# Nanobody mutations against a Paraglaciecola helix-hairpin-helix protein

A surface that mixes charged and greasy side chains makes competing demands on a binder: nonpolar groups benefit from burial, while charged groups pay for losing water unless they find polar partners. The helix-hairpin-helix domain-containing protein from Paraglaciecola posed this problem at a site built from helix and loops. The binder was a nanobody, numbered here sequentially along its chain.

Target sequence: MMNKYTVAFLFSLSSLLFLPSFLHAAPVKNEASQVKTVKVNINTAHLEELILLPGIGAKKAQSIIEYRTKNGKFKSLNELTEVKGIGSKMLQKLEGRIKLN

Starting nanobody: QVQLVETGGGLVQAGGSLRLSCATSGFTISKNILGWYRQAPGKERELVASIFLSGRRNYADSVKGRFTISRDNAKNTISLEMNSLKPDDTAVYYCNIVPVRFGPPKNWGQGTQVTVSS

All structures and effects were computed, not measured, with each outcome resting on a model's rating of the predicted interface. Each round mutated the best design so far, called the parent. The starting nanobody had no reliably predicted position on the target.

## Round 1: S54Y/P104H

Combining S54Y in CDR2 with P104H in CDR3 lowered predicted affinity. Both introduced aromatic side chains, but neither parent nor variant docked convincingly, so no contact explained the decline. The parent was kept.

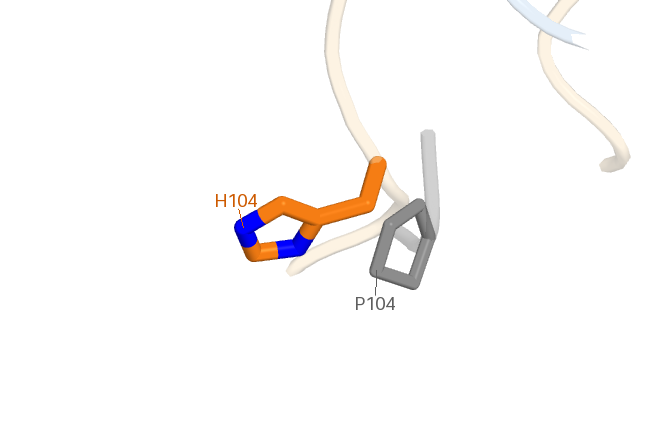
P104H, with the old binder laid onto the new pose and no target residue near enough to draw; close-ups show old side chains in gray, new ones in orange and target residues in blue. Here and below, any dashes link polar atoms that lie close in one sampled model; the text goes by what most predictions agree on, which may be fewer bonds.

## Round 2: Y59L

The CDR2 mutation Y59L ranked lower and was dropped. Leucine removed an aromatic ring and its hydroxyl, but with the binding geometry still uncertain, the cause remained unknown.

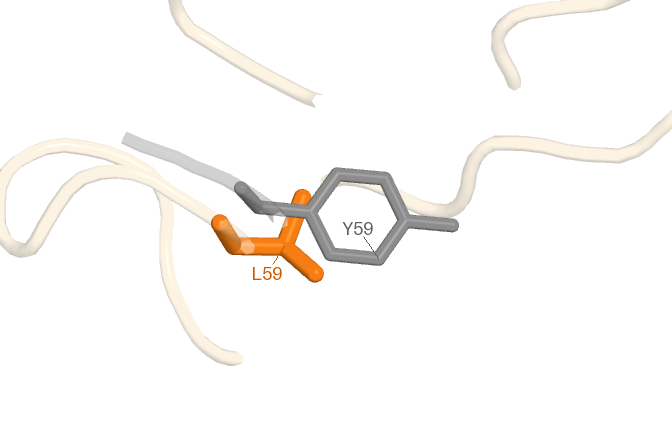
Y59L, with no target residue close enough to draw.

## Round 3: L53E

With L53E in CDR2, predicted affinity rose, and the variant became the parent. A defined pose emerged, in which Glu53 only grazed the target's Glu48. Two neighboring acids hardly explained a gain. Possibly the charged residue favored solvent and helped orient the loop.

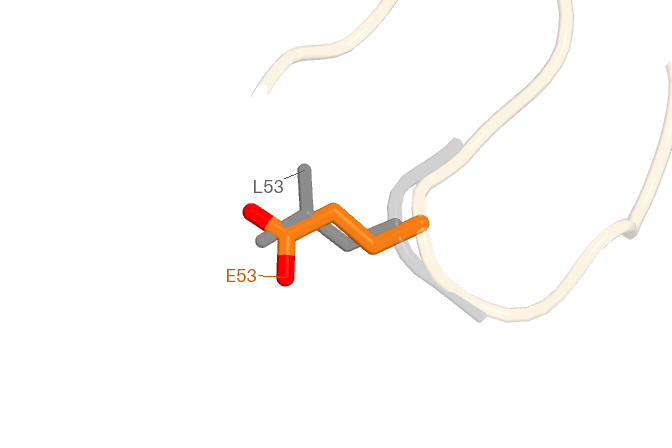
L53E, with no target residue within drawing range.

## Round 4: F52W/R56G

The CDR2 pair F52W/R56G was predicted to bind far worse and was rejected. In the parent, Phe52 lay against the target's Glu48, Glu49 and Leu52, while Arg56 leaned on and hydrogen-bonded to His46 and formed a salt bridge with Glu48. The variant lost its defined pose. Either the larger ring or the missing positive charge could have been responsible.

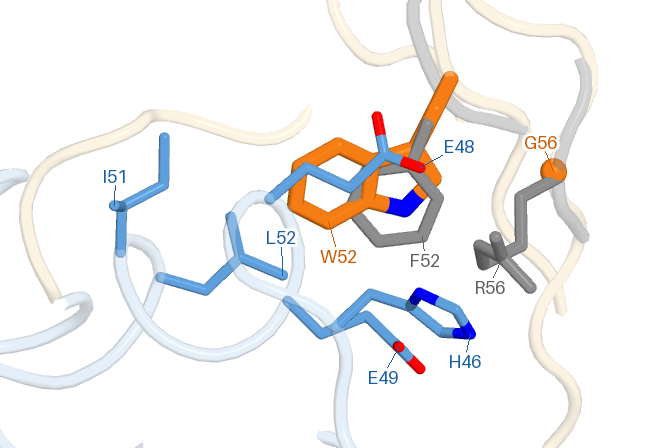
F52W/R56G laid onto the earlier pose, near target His46, Glu48, Glu49, Ile51 and Leu52.

## Round 5: S54T

Predicted affinity fell sharply with S54T, so the parent stayed. Ser54 in CDR2 had hydrogen-bonded to the target's Glu48, whereas the variant could not be placed reliably. Threonine retained a hydroxyl, suggesting that its extra methyl disturbed the loop or the hydrogen-bond geometry.

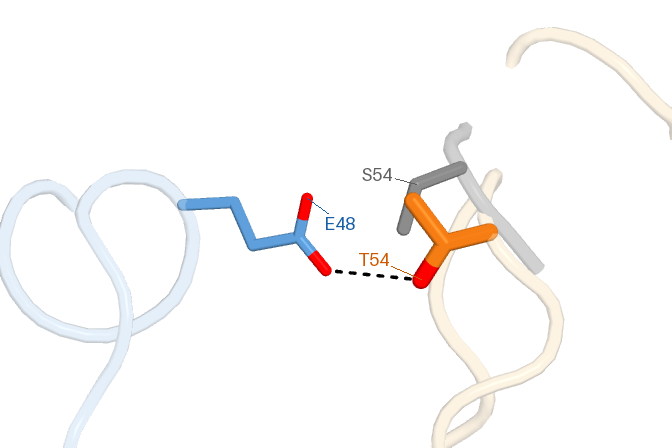
S54T beside target Glu48.

## Round 6: F102L

F102L, in CDR3, underperformed in silico and was set aside. Phe102 had contacted the target's Thr37, Val40, Leu52 and Leu53, and made a backbone hydrogen bond with Leu52. Leucine at this position reached only Pro54, and the binder's Ile33 and Arg101 also lost their hold on Leu52. Keeping a hydrophobic side chain was apparently insufficient to keep the loop seated.

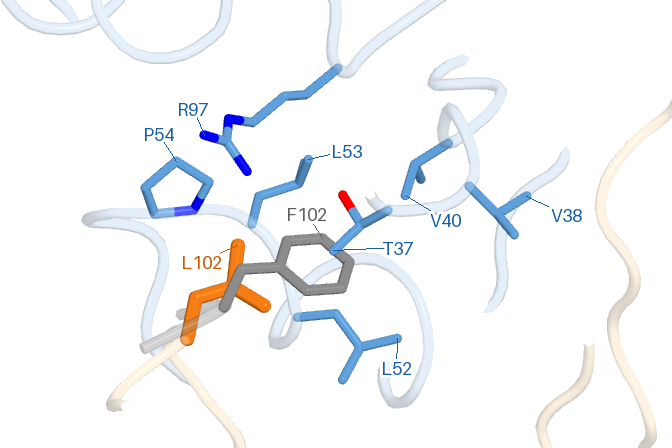
F102L among target Thr37, Val38, Val40, Leu52, Leu53, Pro54 and Arg97.

## Round 7: I33F/F52W

Pairing I33F in CDR1 with F52W in CDR2 ranked far lower and was discarded. Ile33 and Phe52 had both rested on the target's Leu52, and with both enlarged, no dependable pose remained. Crowding was plausible. Both designs containing Trp52 had fared badly, although neither tested it alone.

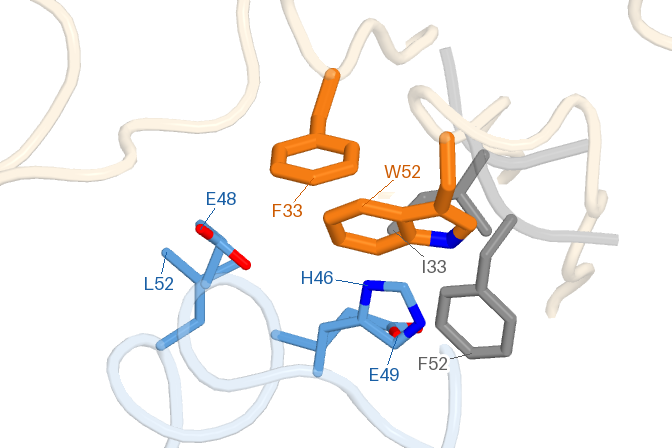
I33F/F52W near target His46, Glu48, Glu49 and Leu52.

## Round 8: I33V/R101F

I33V in CDR1 together with R101F in CDR3 outperformed the parent in silico and replaced it. Val33 only brushed the target's Leu52, where isoleucine had sat more firmly. Phe101 kept arginine's backbone hydrogen bond to Leu52, lost the one to Ile51, and added contact with Pro54 and a hydrogen bond to Arg97 involving backbone.

Elsewhere, the binder gained contacts along the target's loop at Gln34, Val35 and Val38, but gave up others, including a backbone bond to Lys36 and a salt bridge from its Asp61 to Lys99. An aromatic ring may have suited the nonpolar proline, but neither mutation could be credited alone.

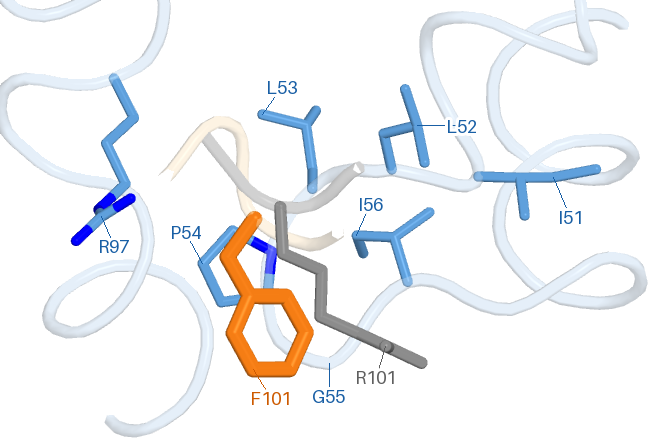
R101F beside target Ile51, Leu52, Leu53, Pro54, Gly55, Ile56 and Arg97.

## Round 9: F102V

F102V brought a steep fall in predicted affinity and was not kept. Phe102 had spanned the target's Val38, Val40 and Leu52, and the valine variant had no settled pose. A short, branched side chain may have been unable to cover this patch while still constraining the CDR3 backbone.

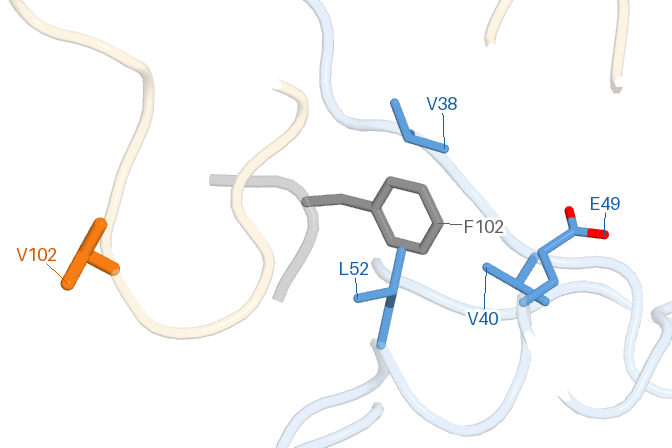
F102V laid onto the earlier pose, near target Val38, Val40, Glu49 and Leu52.

## Round 10: F52I

The F52I variant was predicted to bind much worse, leaving the parent in place. Phe52 had lain across the target's Glu48 and Glu49, and isoleucine left the docking uncertain. A flat ring probably fitted over the glutamates' methylene groups better than a branched chain could.

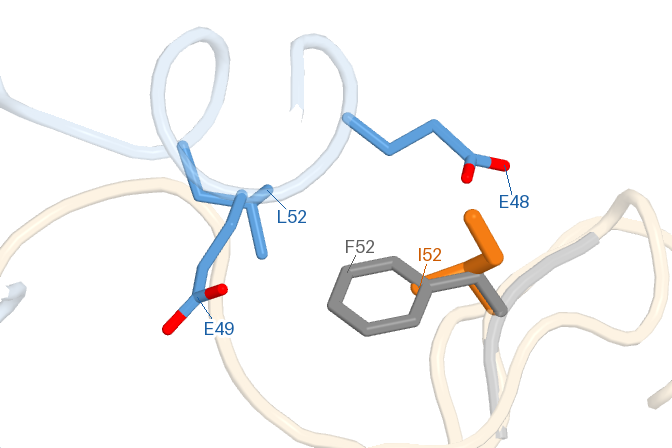
F52I laid onto the earlier pose, near target Glu48, Glu49 and Leu52.

## Round 11: N58G

N58G ranked far below the parent and was dropped. It removed the CDR2 amide that had hydrogen-bonded to the target's Glu49, and the defined pose disappeared. The carboxylate likely needed that donor, though added backbone flexibility could also have contributed.

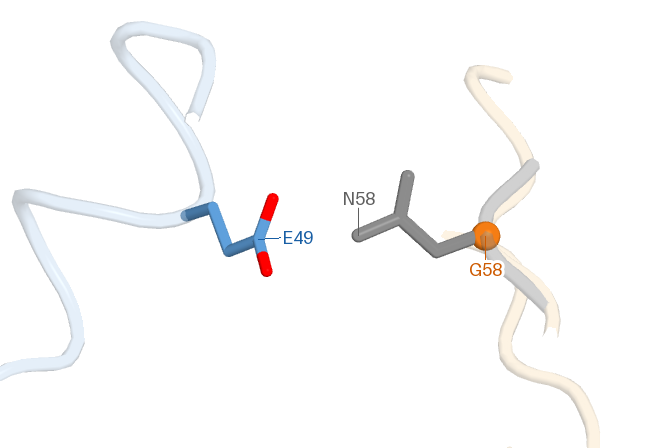
N58G laid onto the earlier pose, beside target Glu49.

## Round 12: V33W/N58H

Under V33W/N58H, predicted affinity dropped markedly, and the parent was retained. Val33 had lightly touched the target's Leu52, and Asn58 had bonded to Glu49. The variant found no trustworthy placement. Tryptophan may have crowded the helix, or histidine may have missed the amide's geometry.

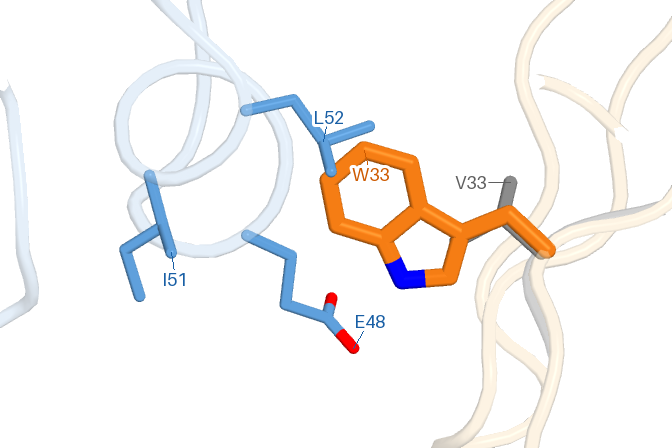
V33W laid onto the earlier pose, near target Glu48, Ile51 and Leu52.

## Round 13: F102G

F102G was predicted to bind far better and became the parent. Glycine gave up the ring's contacts with the target's Val38, Val40 and Leu52, and instead made a backbone hydrogen bond with Leu52. The pose shifted: the binder's Phe52 and Val98 settled against Leu52, and framework Leu47 regained its backbone bond to Lys36. Meanwhile, Arg45 lost its bond to the target's Gln34, and Phe101 released Leu52 and Pro54.

Since leucine and valine had both done worse than phenylalanine, shrinking the side chain was not enough. Having none at all probably allowed a backbone approach that the others could not.

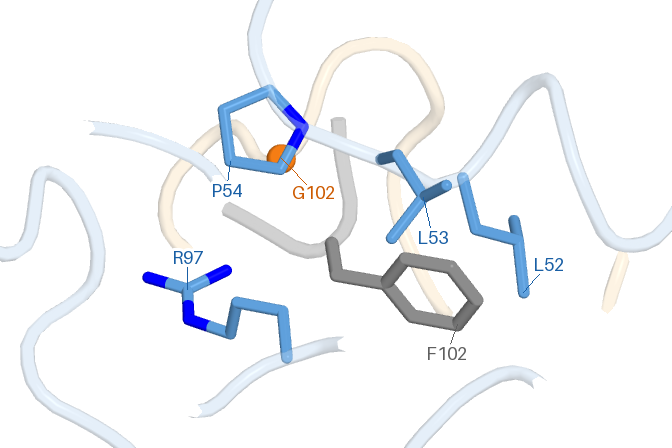
F102G, with the old binder laid onto the new pose, near target Leu52, Leu53, Pro54 and Arg97.

## Round 14: G102T

G102T underperformed heavily in silico and was rejected. Threonine lost glycine's backbone bond to the target's Leu52 and made no lasting contact of its own. Backbone bonds from the binder's Leu47 to Lys36 and Phe101 to Ile51 also went, despite new contacts at Gln34, Val35 and Glu48. Even a small side chain seemed to unseat the loop.

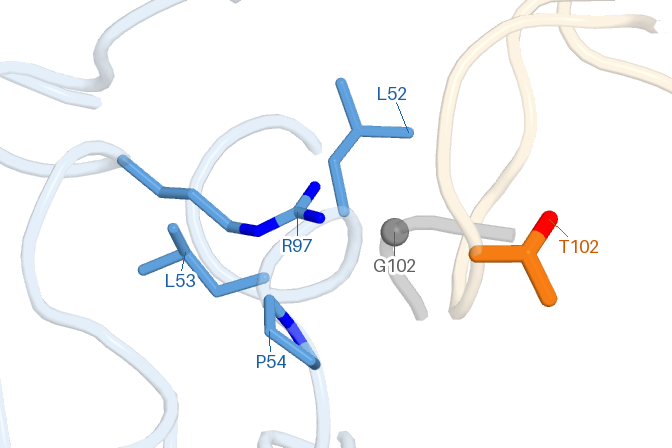
G102T near target Leu52, Leu53, Pro54 and Arg97.

## Round 15: V100E

Predicted affinity fell with V100E in CDR3, so valine stayed. Both residues rested against the target's Ile51, and contacts alone did not explain the difference. A carboxylate beside a hydrophobic residue may have paid for shedding water without gaining a partner.

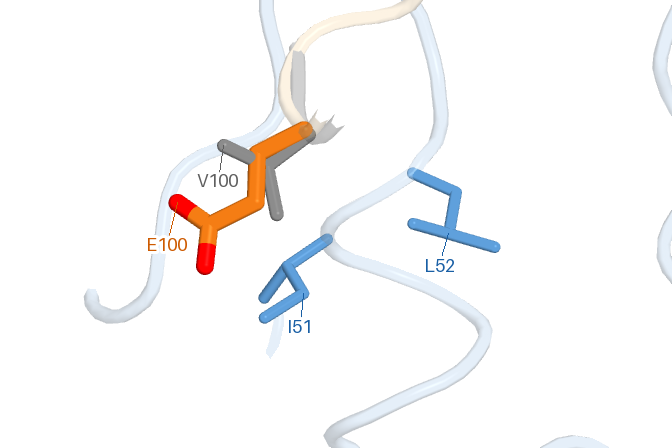
V100E beside target Ile51 and Leu52.

## Round 16: G102R

The G102R variant ranked much lower and was discarded. Arginine made no persistent target contact, and the backbone bonds to the target's Leu52, Ile51 and Lys36 disappeared, while the bond to Gln34 returned. The resemblance to threonine pointed to the loss of glycine more than to the added charge.

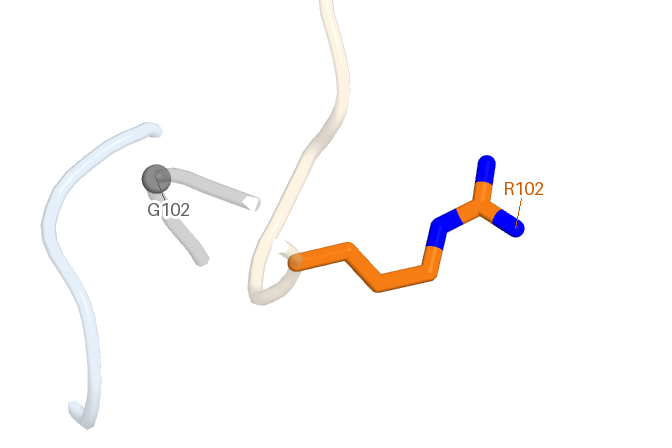
G102R, with the old binder laid onto the new pose and no target residue near enough to draw.

## Round 17: V100F

V100F was predicted to bind worse and was not adopted. The ring kept valine's contact with the target's Ile51 and also reached Leu52, yet the added contact did not pay off. Together with the glutamate result, this suggested a preference for a compact nonpolar residue.

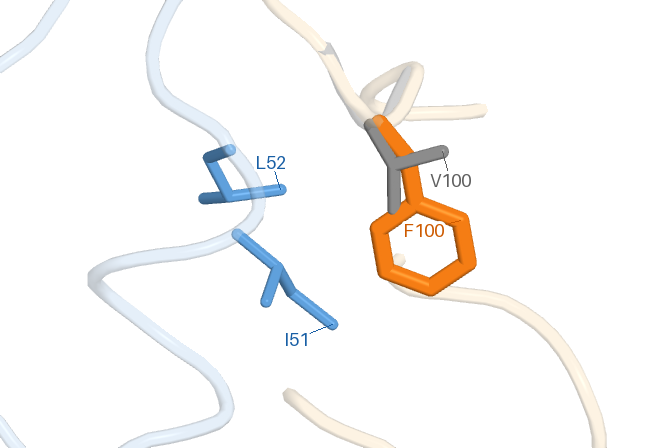
V100F beside target Ile51 and Leu52.

## Round 18: F52R/R56E

F52R/R56E sent predicted affinity sharply down, and the parent stood. Phe52 had covered the target's Glu48, Glu49 and Leu52, while Arg56 had engaged His46 and both glutamates. No reliable pose survived. Glu56 would have faced like charges and Arg52 would have replaced a well-seated ring, but their effects could not be separated.

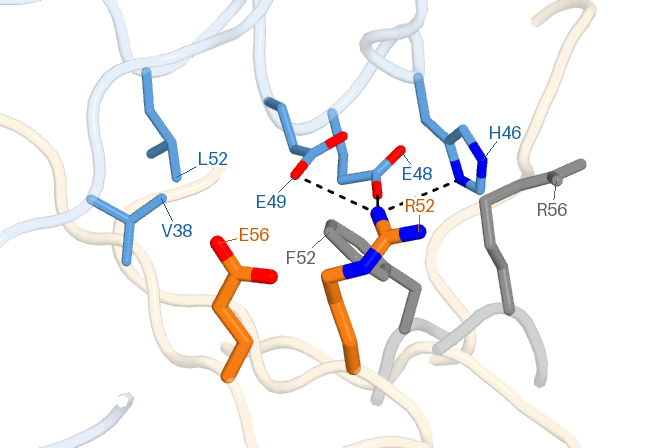
F52R/R56E near target Val38, His46, Glu48, Glu49 and Leu52.

## Round 19: G102M

G102M ranked far lower, and glycine was kept. Methionine occupied the target's Val38, Val40 and Leu52 patch, much as phenylalanine had, and Phe101 returned to Leu52 and Pro54. However, the backbone bonds from position 102 to Leu52 and from framework Leu47 to Lys36 were lost, as were the binder's Val98 and Val100 contacts with the helix. Filling the patch apparently restored the older, less favorable arrangement.

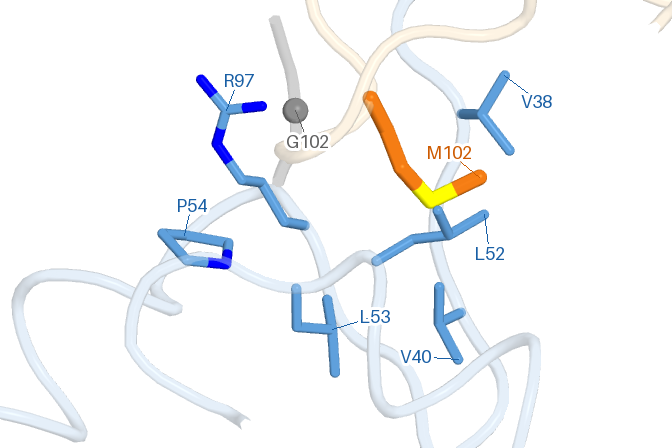
G102M among target Val38, Val40, Leu52, Leu53, Pro54 and Arg97.

## The resulting design

The best design came from round 13 and carried I33V/L53E/R101F/F102G. It ranked far higher than the start, with a confidently predicted interface.

Final nanobody: QVQLVETGGGLVQAGGSLRLSCATSGFTISKNVLGWYRQAPGKERELVASIFESGRRNYADSVKGRFTISRDNAKNTISLEMNSLKPDDTAVYYCNIVPVFGGPPKNWGQGTQVTVSS

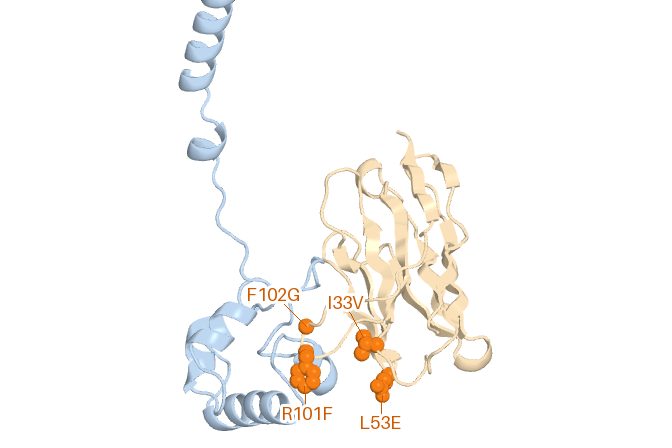
The final complex, with the target in pale blue, the binder in pale orange and side chains that differ from the start as orange spheres.

## What this target wants from a binder

At the target's His46, Glu48 and Glu49, the predictions favored a CDR2 with an aromatic ring at Phe52 and hydrogen-bond donors at Ser54 and Asn58. Arg56 supplied a complementary charge, though it was never mutated alone. Glutamate was preferred to leucine at binder position 53, for reasons that stayed unclear.

Around the target's Ile51 and Leu52, they favored close CDR3 backbone pairing through Phe101 and Gly102, supported by compact hydrophobic Val98 and Val100. The Phe101 ring lay along the target's Gly55, Ile56 and Gly57. The target's Val35, Lys36 and Val38 loop was held by framework Tyr37, Glu44 through Leu47 and Trp108, along with CDR3 Pro105. None of these loop-holding residues was varied.

The predictions disfavored every side chain tried at binder position 102 relative to glycine, acid or bulk at 100, branching at 52 or 54, and loss of the amide at 58. Large aromatics at 33 and tryptophan at 52 also looked unfavorable, but only in paired mutations. Overall, well-placed donors and a close backbone fit were favored over additional hydrophobic bulk.